The target is a cupin domain-containing protein from Pseudomonadota.

Target sequence: MFGAGAVMAADVPADSQLVQRSADLPAVAGSAEVFTGKVQVQNLSDPLPGMPVTSAYVIFEPGARSFWHTHPVGQTLIIVEGEGRSGVYGEKVSVLRKGDVVVCPKGVKHFHGAAPDQRMVQMTITAFDEQGSNVEWMEEVTDEQYLNTEE

Starting minibinder: KVDWDKAEKVLSEDDYKEFRKLFSKWASQLNRLGEADPEIEAKMKEIDKKFVEKDGSKIFPFL

Predicted structure:
Amino acid sequence: MFGAGAVMAADVPADSQLVQRSADLPAVAGSAEVFTGKVQVQNLSDPLPGMPVTSAYVIFEPGARSFWHTHPVGQTLIIVEGEGRSGVYGEKVSVLRKGDVVVCPKGVKHFHGAAPDQRMVQMTITAFDEQGSNVEWMEEVTDEQYLNTEE
Amino acid sequence: KVDWDKAEKVLSEDDYKEFRKLFSKWASQLNRLGEADPEIEAKMKEIDKKFVEKDGSKIFPFL
Repeated sequence: MFGAGAVMAADVPADSQLVQRSADLPAVAGSAEVFTGKVQVQNLSDPLPGMPVTSAYVIFEPGARSFWHTHPVGQTLIIVEGEGRSGVYGEKVSVLRKGDVVVCPKGVKHFHGAAPDQRMVQMTITAFDEQGSNVEWMEEVTDEQYLNTEE
Repeated sequence: KVDWDKAEKVLSEDDYKEFRKLFSKWASQLNRLGEADPEIEAKMKEIDKKFVEKDGSKIFPFL
């Protein structure tokens, strides 16, 4: 993983495909330094040459959410299960339902999370820039900000 | 937790930018892989030393 001091991408055959069985994809606890509440992250895919994209399921327990952050390239997320929240700094928070898609352009300060009373799973698709960065984390989202929904 | 306001006030502009980049890569790796690159943690500790010299407390008390 960090043999030569670098993060290694999964080995994908040059002339074939890599099949990763869902039962074999581990989940890790999301860092309390960048998430409020209980969060699990299940990494799905690693970047490829010419396709510097990672994907993951992020599983938010009720009331859990990310801190404020931006992406240097961008992010797309899809609500897979439950009811979510997604907000841009300074705006009312959007209420999301299964199947909804959020497209997050680069540099927009935002957060994502579950509803206060319902678990939520989102799939994320996030790109790395040329410097190997895919996110810039910022301060915690307050309860007041989190609860300031359009509904 | 990191004191973002104090870090910005105490560190030079260049050190603060580096601090944010290192922290974000560190957290991203933890969330994706369950662990972070030891070289990133070492660089974070170097910035922590500069902050201790100016303020007397740590930015990354959790390291």

All structures and binding outcomes here are computed, not measured.

## Candidate 1: A36→Q + P38→S + F62→S

These binder mutations all sit on the starting design, our first baseline. A36 grazes target F2, P38 rests against it, and F62 lies on target E33.

Predicted affinity is retained, and the baseline stays. Q36 and S38 make no lasting contact and S62 only brushes E33, but binder F60 now leans on E33, which may compensate.

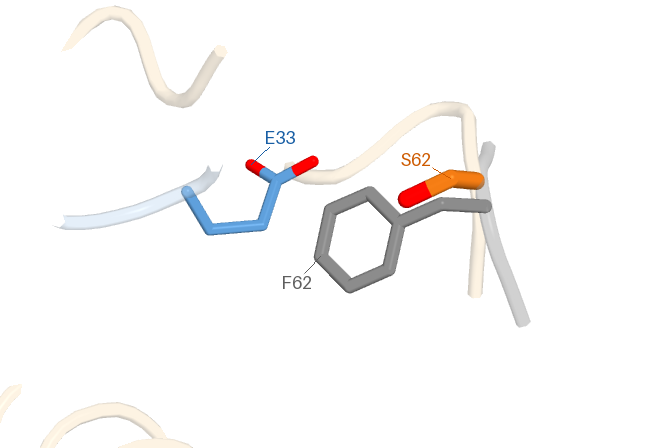
F62→S beside target E33, with the old side chain gray, the new one orange and the target blue. Only one of the repeated predictions is pictured each time, with dashes for its possible hydrogen bonds; only those that persist from model to model count as bonds in the text.

## Candidate 2: F23→Y + D37→L + F62→L

F23, in helix 2, packs against target E33, V34 and W137. Loop residues D37 and F62 touch target F2 and E33, respectively.

The set is a predicted loss for binding. Y23 trades its packing for a hydrogen bond to the E33 backbone, L37 leaves F2, and L62 skims E33. Since candidate 1 tolerated losing F62, I suspect position 23 or 37.

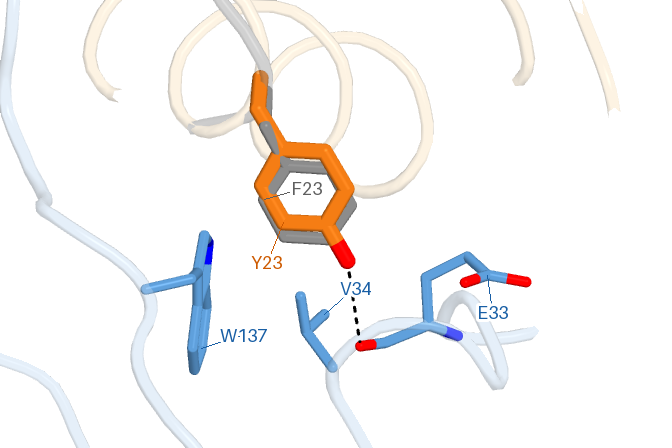
F23→Y with target E33, V34 and W137.

## Candidate 3: W4→Q + N31→W + F62→Y

W4, in helix 1, lies across target W137, M138 and E139. N31, in helix 2, hydrogen-bonds to the backbone of target S31, and F62 meets target E33.

The computed verdict is much worse binding. No reliable complex emerges, so there are no new contacts to read. Tryptophan may be too bulky for the N31 site, but that is a guess.

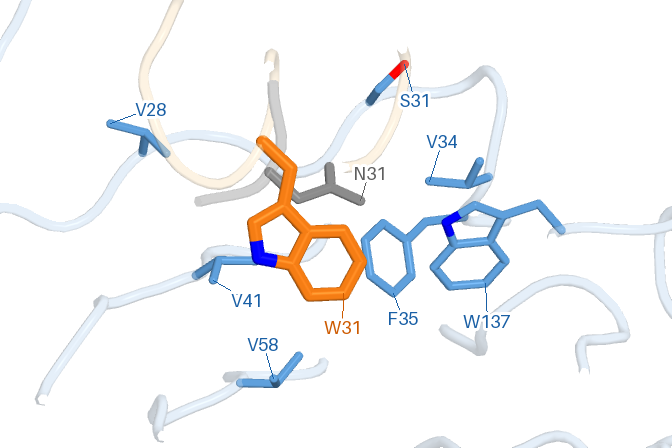
N31→W among target S31, V34, F35 and V41.

## Candidate 4: W26→H + R32→A + A36→Y

W26 covers target E33. R32, further along helix 2, packs on target N43 and T54 and forms a salt bridge with D46. A36 just reaches target F2.

As a result of these mutations, much of the predicted affinity is lost. H26 and Y36 find no stable partner, and alanine cannot replace the salt bridge. Binder S28 also loses its bond to target N134, so helix 2 probably loosens at several points.

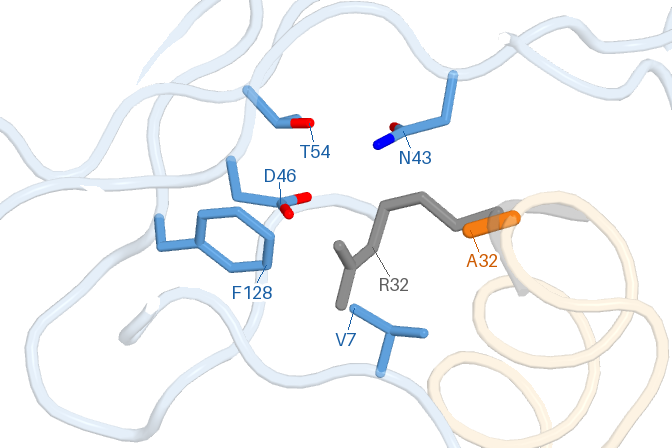
R32→A near target N43, D46 and T54.

## Candidate 5: K1→G + S24→N + L30→V

K1 touches target F67 and bonds to the A32 backbone. S24 sits against target E136 and bonds to the W137 backbone. L30 lightly contacts target V28 and S31.

The model gives essentially unaltered binding, so nothing is kept. N24 preserves the W137 bond and V30 stays peripheral. G1 gives up the lysine's firm contacts, suggesting they are dispensable here.

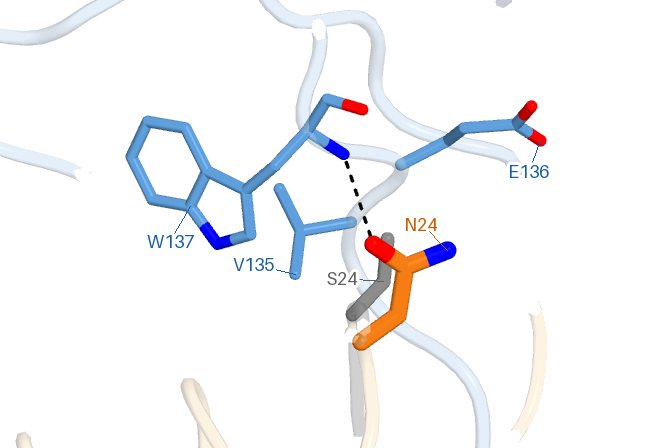
S24→N alongside target V135, E136 and W137.

## Candidate 6: R20→M + F23→R + L30→Y

In helix 2, R20 forms a salt bridge with target E136, F23 sits against target E33, V34 and W137, and L30 skirts target V28 and S31.

Predicted affinity is sharply diminished. M20 loses the bridge, and Y30 settles on S31. R23 still packs on W137 and bonds to the backbones of target E33, W137 and M138. Those bonds may not repay putting a charge where a nonpolar ring was.

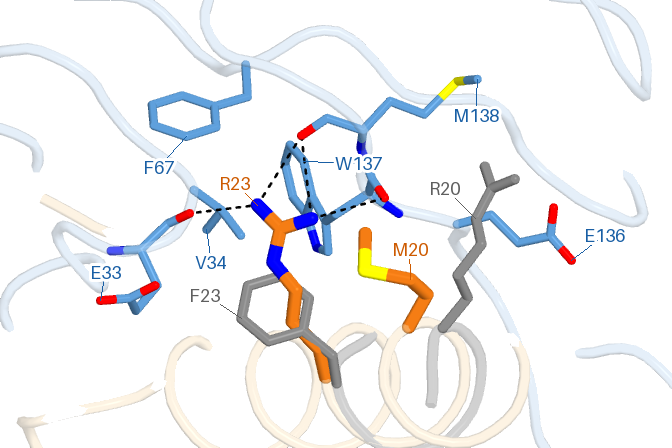
F23→R + R20→M with target E33, V34, E136 and W137.

## Candidate 7: R20→A + K25→R + N31→K

R20 pairs with target E136. K25 touches target S133 and bonds to the Q131 backbone, while N31 bonds to the target S31 backbone.

This is a large predicted loss, with no dependable binding pose. Positions 20 and 31 have each appeared in an earlier steep drop, so both are suspects, though neither is isolated.

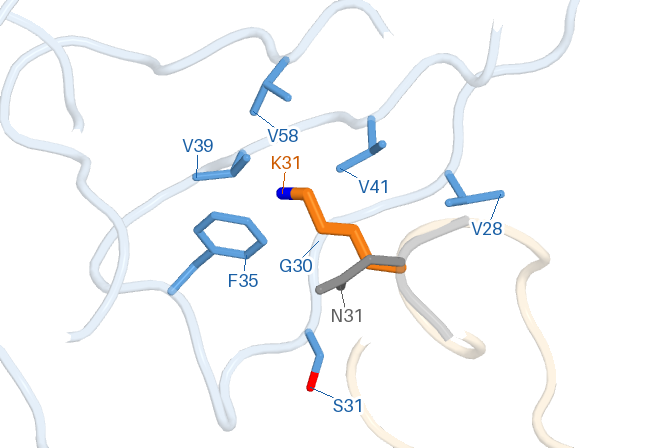
N31→K, laid onto the earlier design's pose, near target S31, F35 and V41.

## Candidate 8: L33→F + P61→D + F62→P

L33, in helix 2, packs against target F2. In the C-terminal loop, P61 has no regular partner and F62 touches target E33.

The computed verdict is improved binding, and all three mutations enter the baseline. F33 stays on F2, plausibly offering a broader aromatic surface. D61 stays off the target, P62 grazes E33, and binder F60 takes over that packing. The contacts do not reveal which mutation helps.

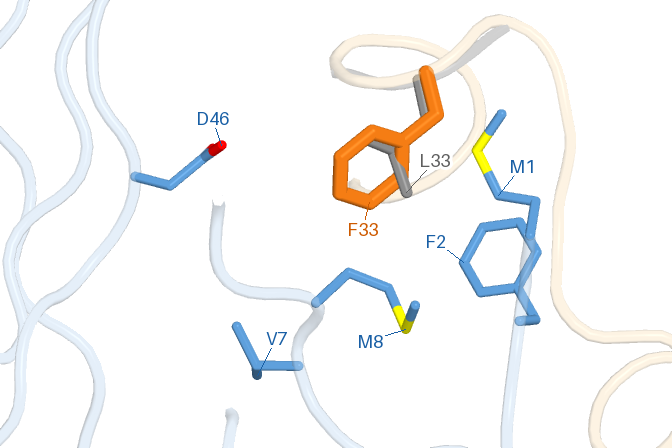
L33→F near target F2, V7 and M8.

## Candidate 9: S28→D + L30→V + F60→M

S28, in helix 2, hydrogen-bonds to target N134. L30 brushes target V28 and S31, and loop residue F60 now rests on target E33.

With these mutations, predicted affinity is gained, and all three are carried forward. D28 keeps the N134 bond, perhaps strengthening it because a carboxylate is a good acceptor. V30 remains marginal and M60 leaves the target. Binder R32 picks up packing on target N43, while R20 loses its salt bridge to target E136, so that bridge looks optional.

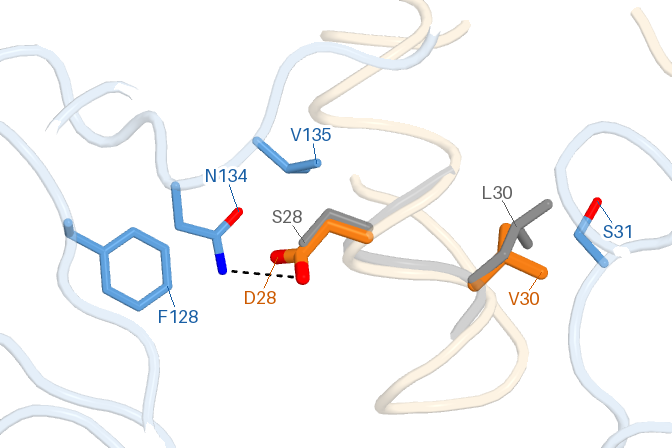
S28→D + L30→V with target S31, F128 and N134.

## Candidate 10: S24→N + D28→K + E46→K

S24 contacts target E136 and the W137 backbone, and D28 bonds to target N134. E46, in helix 3, is off the interface.

Modelled binding is about unchanged, and the baseline stands. N24 bonds to E136 and the backbones of target V135 and W137. K28 switches to target F128 and the G132 backbone, and K46 stays clear. Binder K25 and A27 lose their contacts, possibly cancelling the gains.

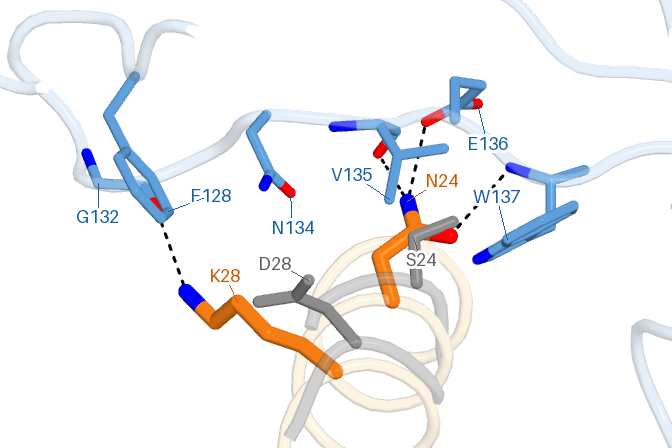
S24→N + D28→K with target F128, G132 and N134 through W137.

## Candidate 11: K21→I + S24→N + E35→K

K21 has no steady partner, and S24 meets target E136 and W137. In this baseline, loop residue E35 bonds to the backbones of target A6 and V7.

Predicted affinity is again retained, without displacing the baseline. I21 makes no lasting contact, N24 keeps the W137 backbone bond, and K35 swaps hydrogen bonds for packing on V7. Its long side chain may make that an even trade.

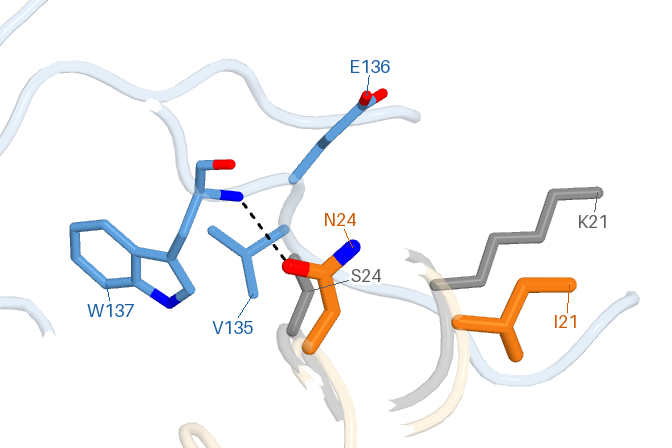
S24→N + K21→I near target V135, E136 and W137.

## Candidate 12: W26→A + R32→K + F33→I

Along helix 2, W26 packs on target E33, R32 engages target N43 and D46, and F33 meets target F2.

The combination is a predicted loss for binding. A26 no longer reaches E33, and I33 shifts to target V7. K32 preserves both the N43 packing and the D46 salt bridge, making the two missing aromatic rings the likelier cause. Binder D28 also loses its bond to target N134.

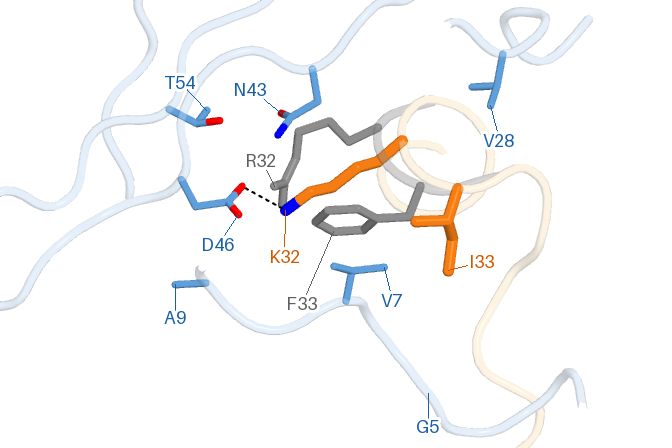
R32→K + F33→I near target V7, N43 and D46.

## Candidate 13: V2→S + N31→L + E35→D

V2, in the N-terminal loop, grazes target E33. N31 bonds to the target S31 backbone, and E35 to the backbones of target A6 and V7.

The computed verdict is far weaker binding. S2 gains hydrogen bonds to E33, but the shorter D35 only skims target F2. L31 packs on target F35, yet its side chain cannot hydrogen-bond. Binder W26 and A27 lose their packing too, hinting that N31 helps seat helix 2.

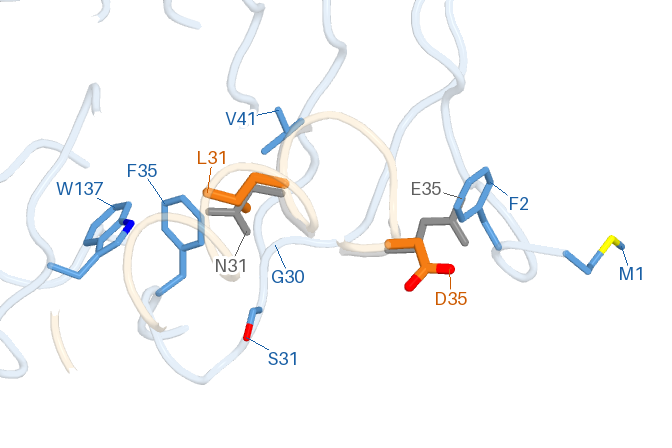
N31→L + E35→D with target F2, S31 and F35.

## Candidate 14: K1→F + V2→H + E35→G

K1 now lies against target F67 and E140, V2 brushes target E33, and E35 holds the backbones of target A6 and V7.

Following these mutations, predicted affinity is lost. H2 packs on and bonds to E33, but F1 abandons the lysine's partners and G35 makes only glancing contacts. Glycine was tolerated at position 1, so position 35 is my main suspect: like aspartate, glycine lacks the reach of glutamate or lysine.

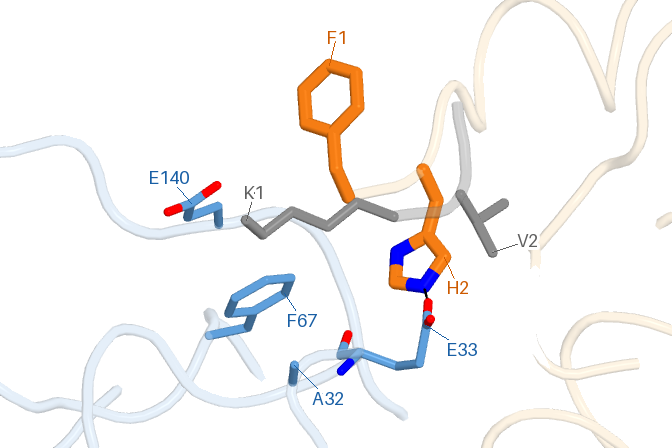
K1→F + V2→H near target E33, F67 and E140.

## Candidate 15: W26→N + A27→W + Q29→W

These helix 2 residues pack on target E33, V34 and F2, respectively.

The model gives severely impaired binding. W27 spreads over target S31, E33 and V34, but N26 and W29 have no stable partners, and binder F33 and D37 come away from F2. A bulky ring replacing alanine may wedge the helix outward, compounding the loss of W26.

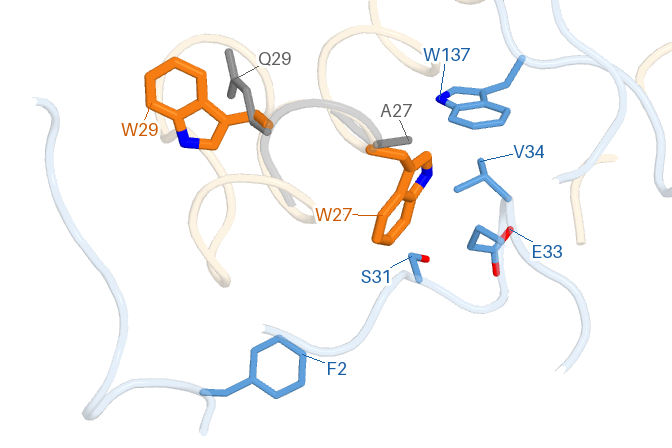
A27→W + Q29→W with target F2, S31, E33 and V34.

## Candidate 16: R20→I + D28→E + D37→Y

R20 now bonds to the target W137 backbone, D28 bonds to target N134, and D37 touches target F2.

Predicted affinity is greatly diminished, and no trustworthy pose is found. Position 28 has accepted serine, aspartate and lysine, whereas every R20 replacement has accompanied a steep drop. That points toward R20→I without clearing the other two.

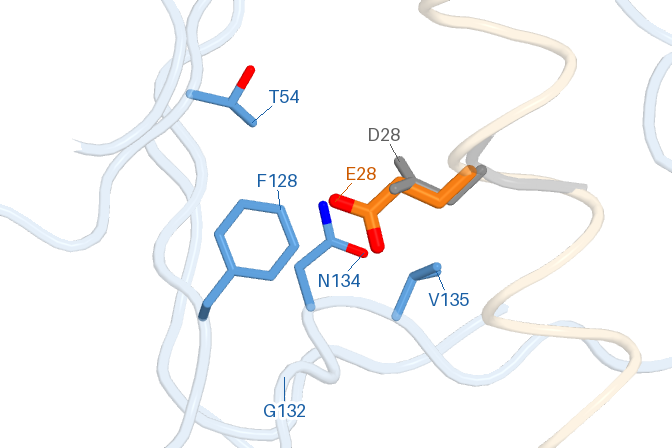
D28→E, laid onto the earlier design's pose, near target F128, G132 and N134.

## Where this leaves the design

Candidate 9 is the best overall, carrying S28→D + L30→V + L33→F + F60→M + P61→D + F62→P. It is predicted to bind better than the start, with a confidently modelled interface.

Final sequence: KVDWDKAEKVLSEDDYKEFRKLFSKWADQVNRFGEADPEIEAKMKEIDKKFVEKDGSKIMDPL

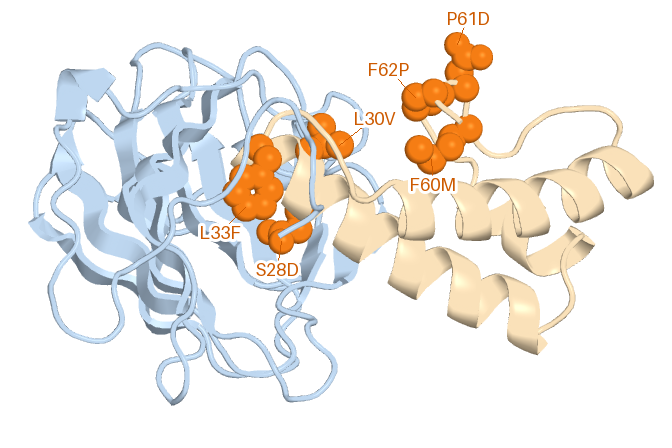
The final complex, with the target pale blue, the binder pale orange and the changed side chains as orange spheres.

Mutations always came in threes, so individual preferences are inferred. The predictions favor an interface carried by binder helix 2, with aromatic packing from F23 on target E33, V34 and W137, from W26 on E33, and from F33 on F2. Keep position 27 small against target V34.

Around that packing, they favor R20 near target E136 and W137, N31 bonding to the target S31 backbone, and a positive residue at 32, preferably arginine, for target D46. Serine or asparagine serves at 24, and D28 suits target N134. Position 35 seems to need a long side chain to reach target V7, and D37 is safest left beside target F2. Positions 60 to 62 need not be aromatic.

Avoid replacing R20, N31 or W26, making position 23 polar, or shortening position 35. In these models, new contacts often fail to make up for the ones they displace.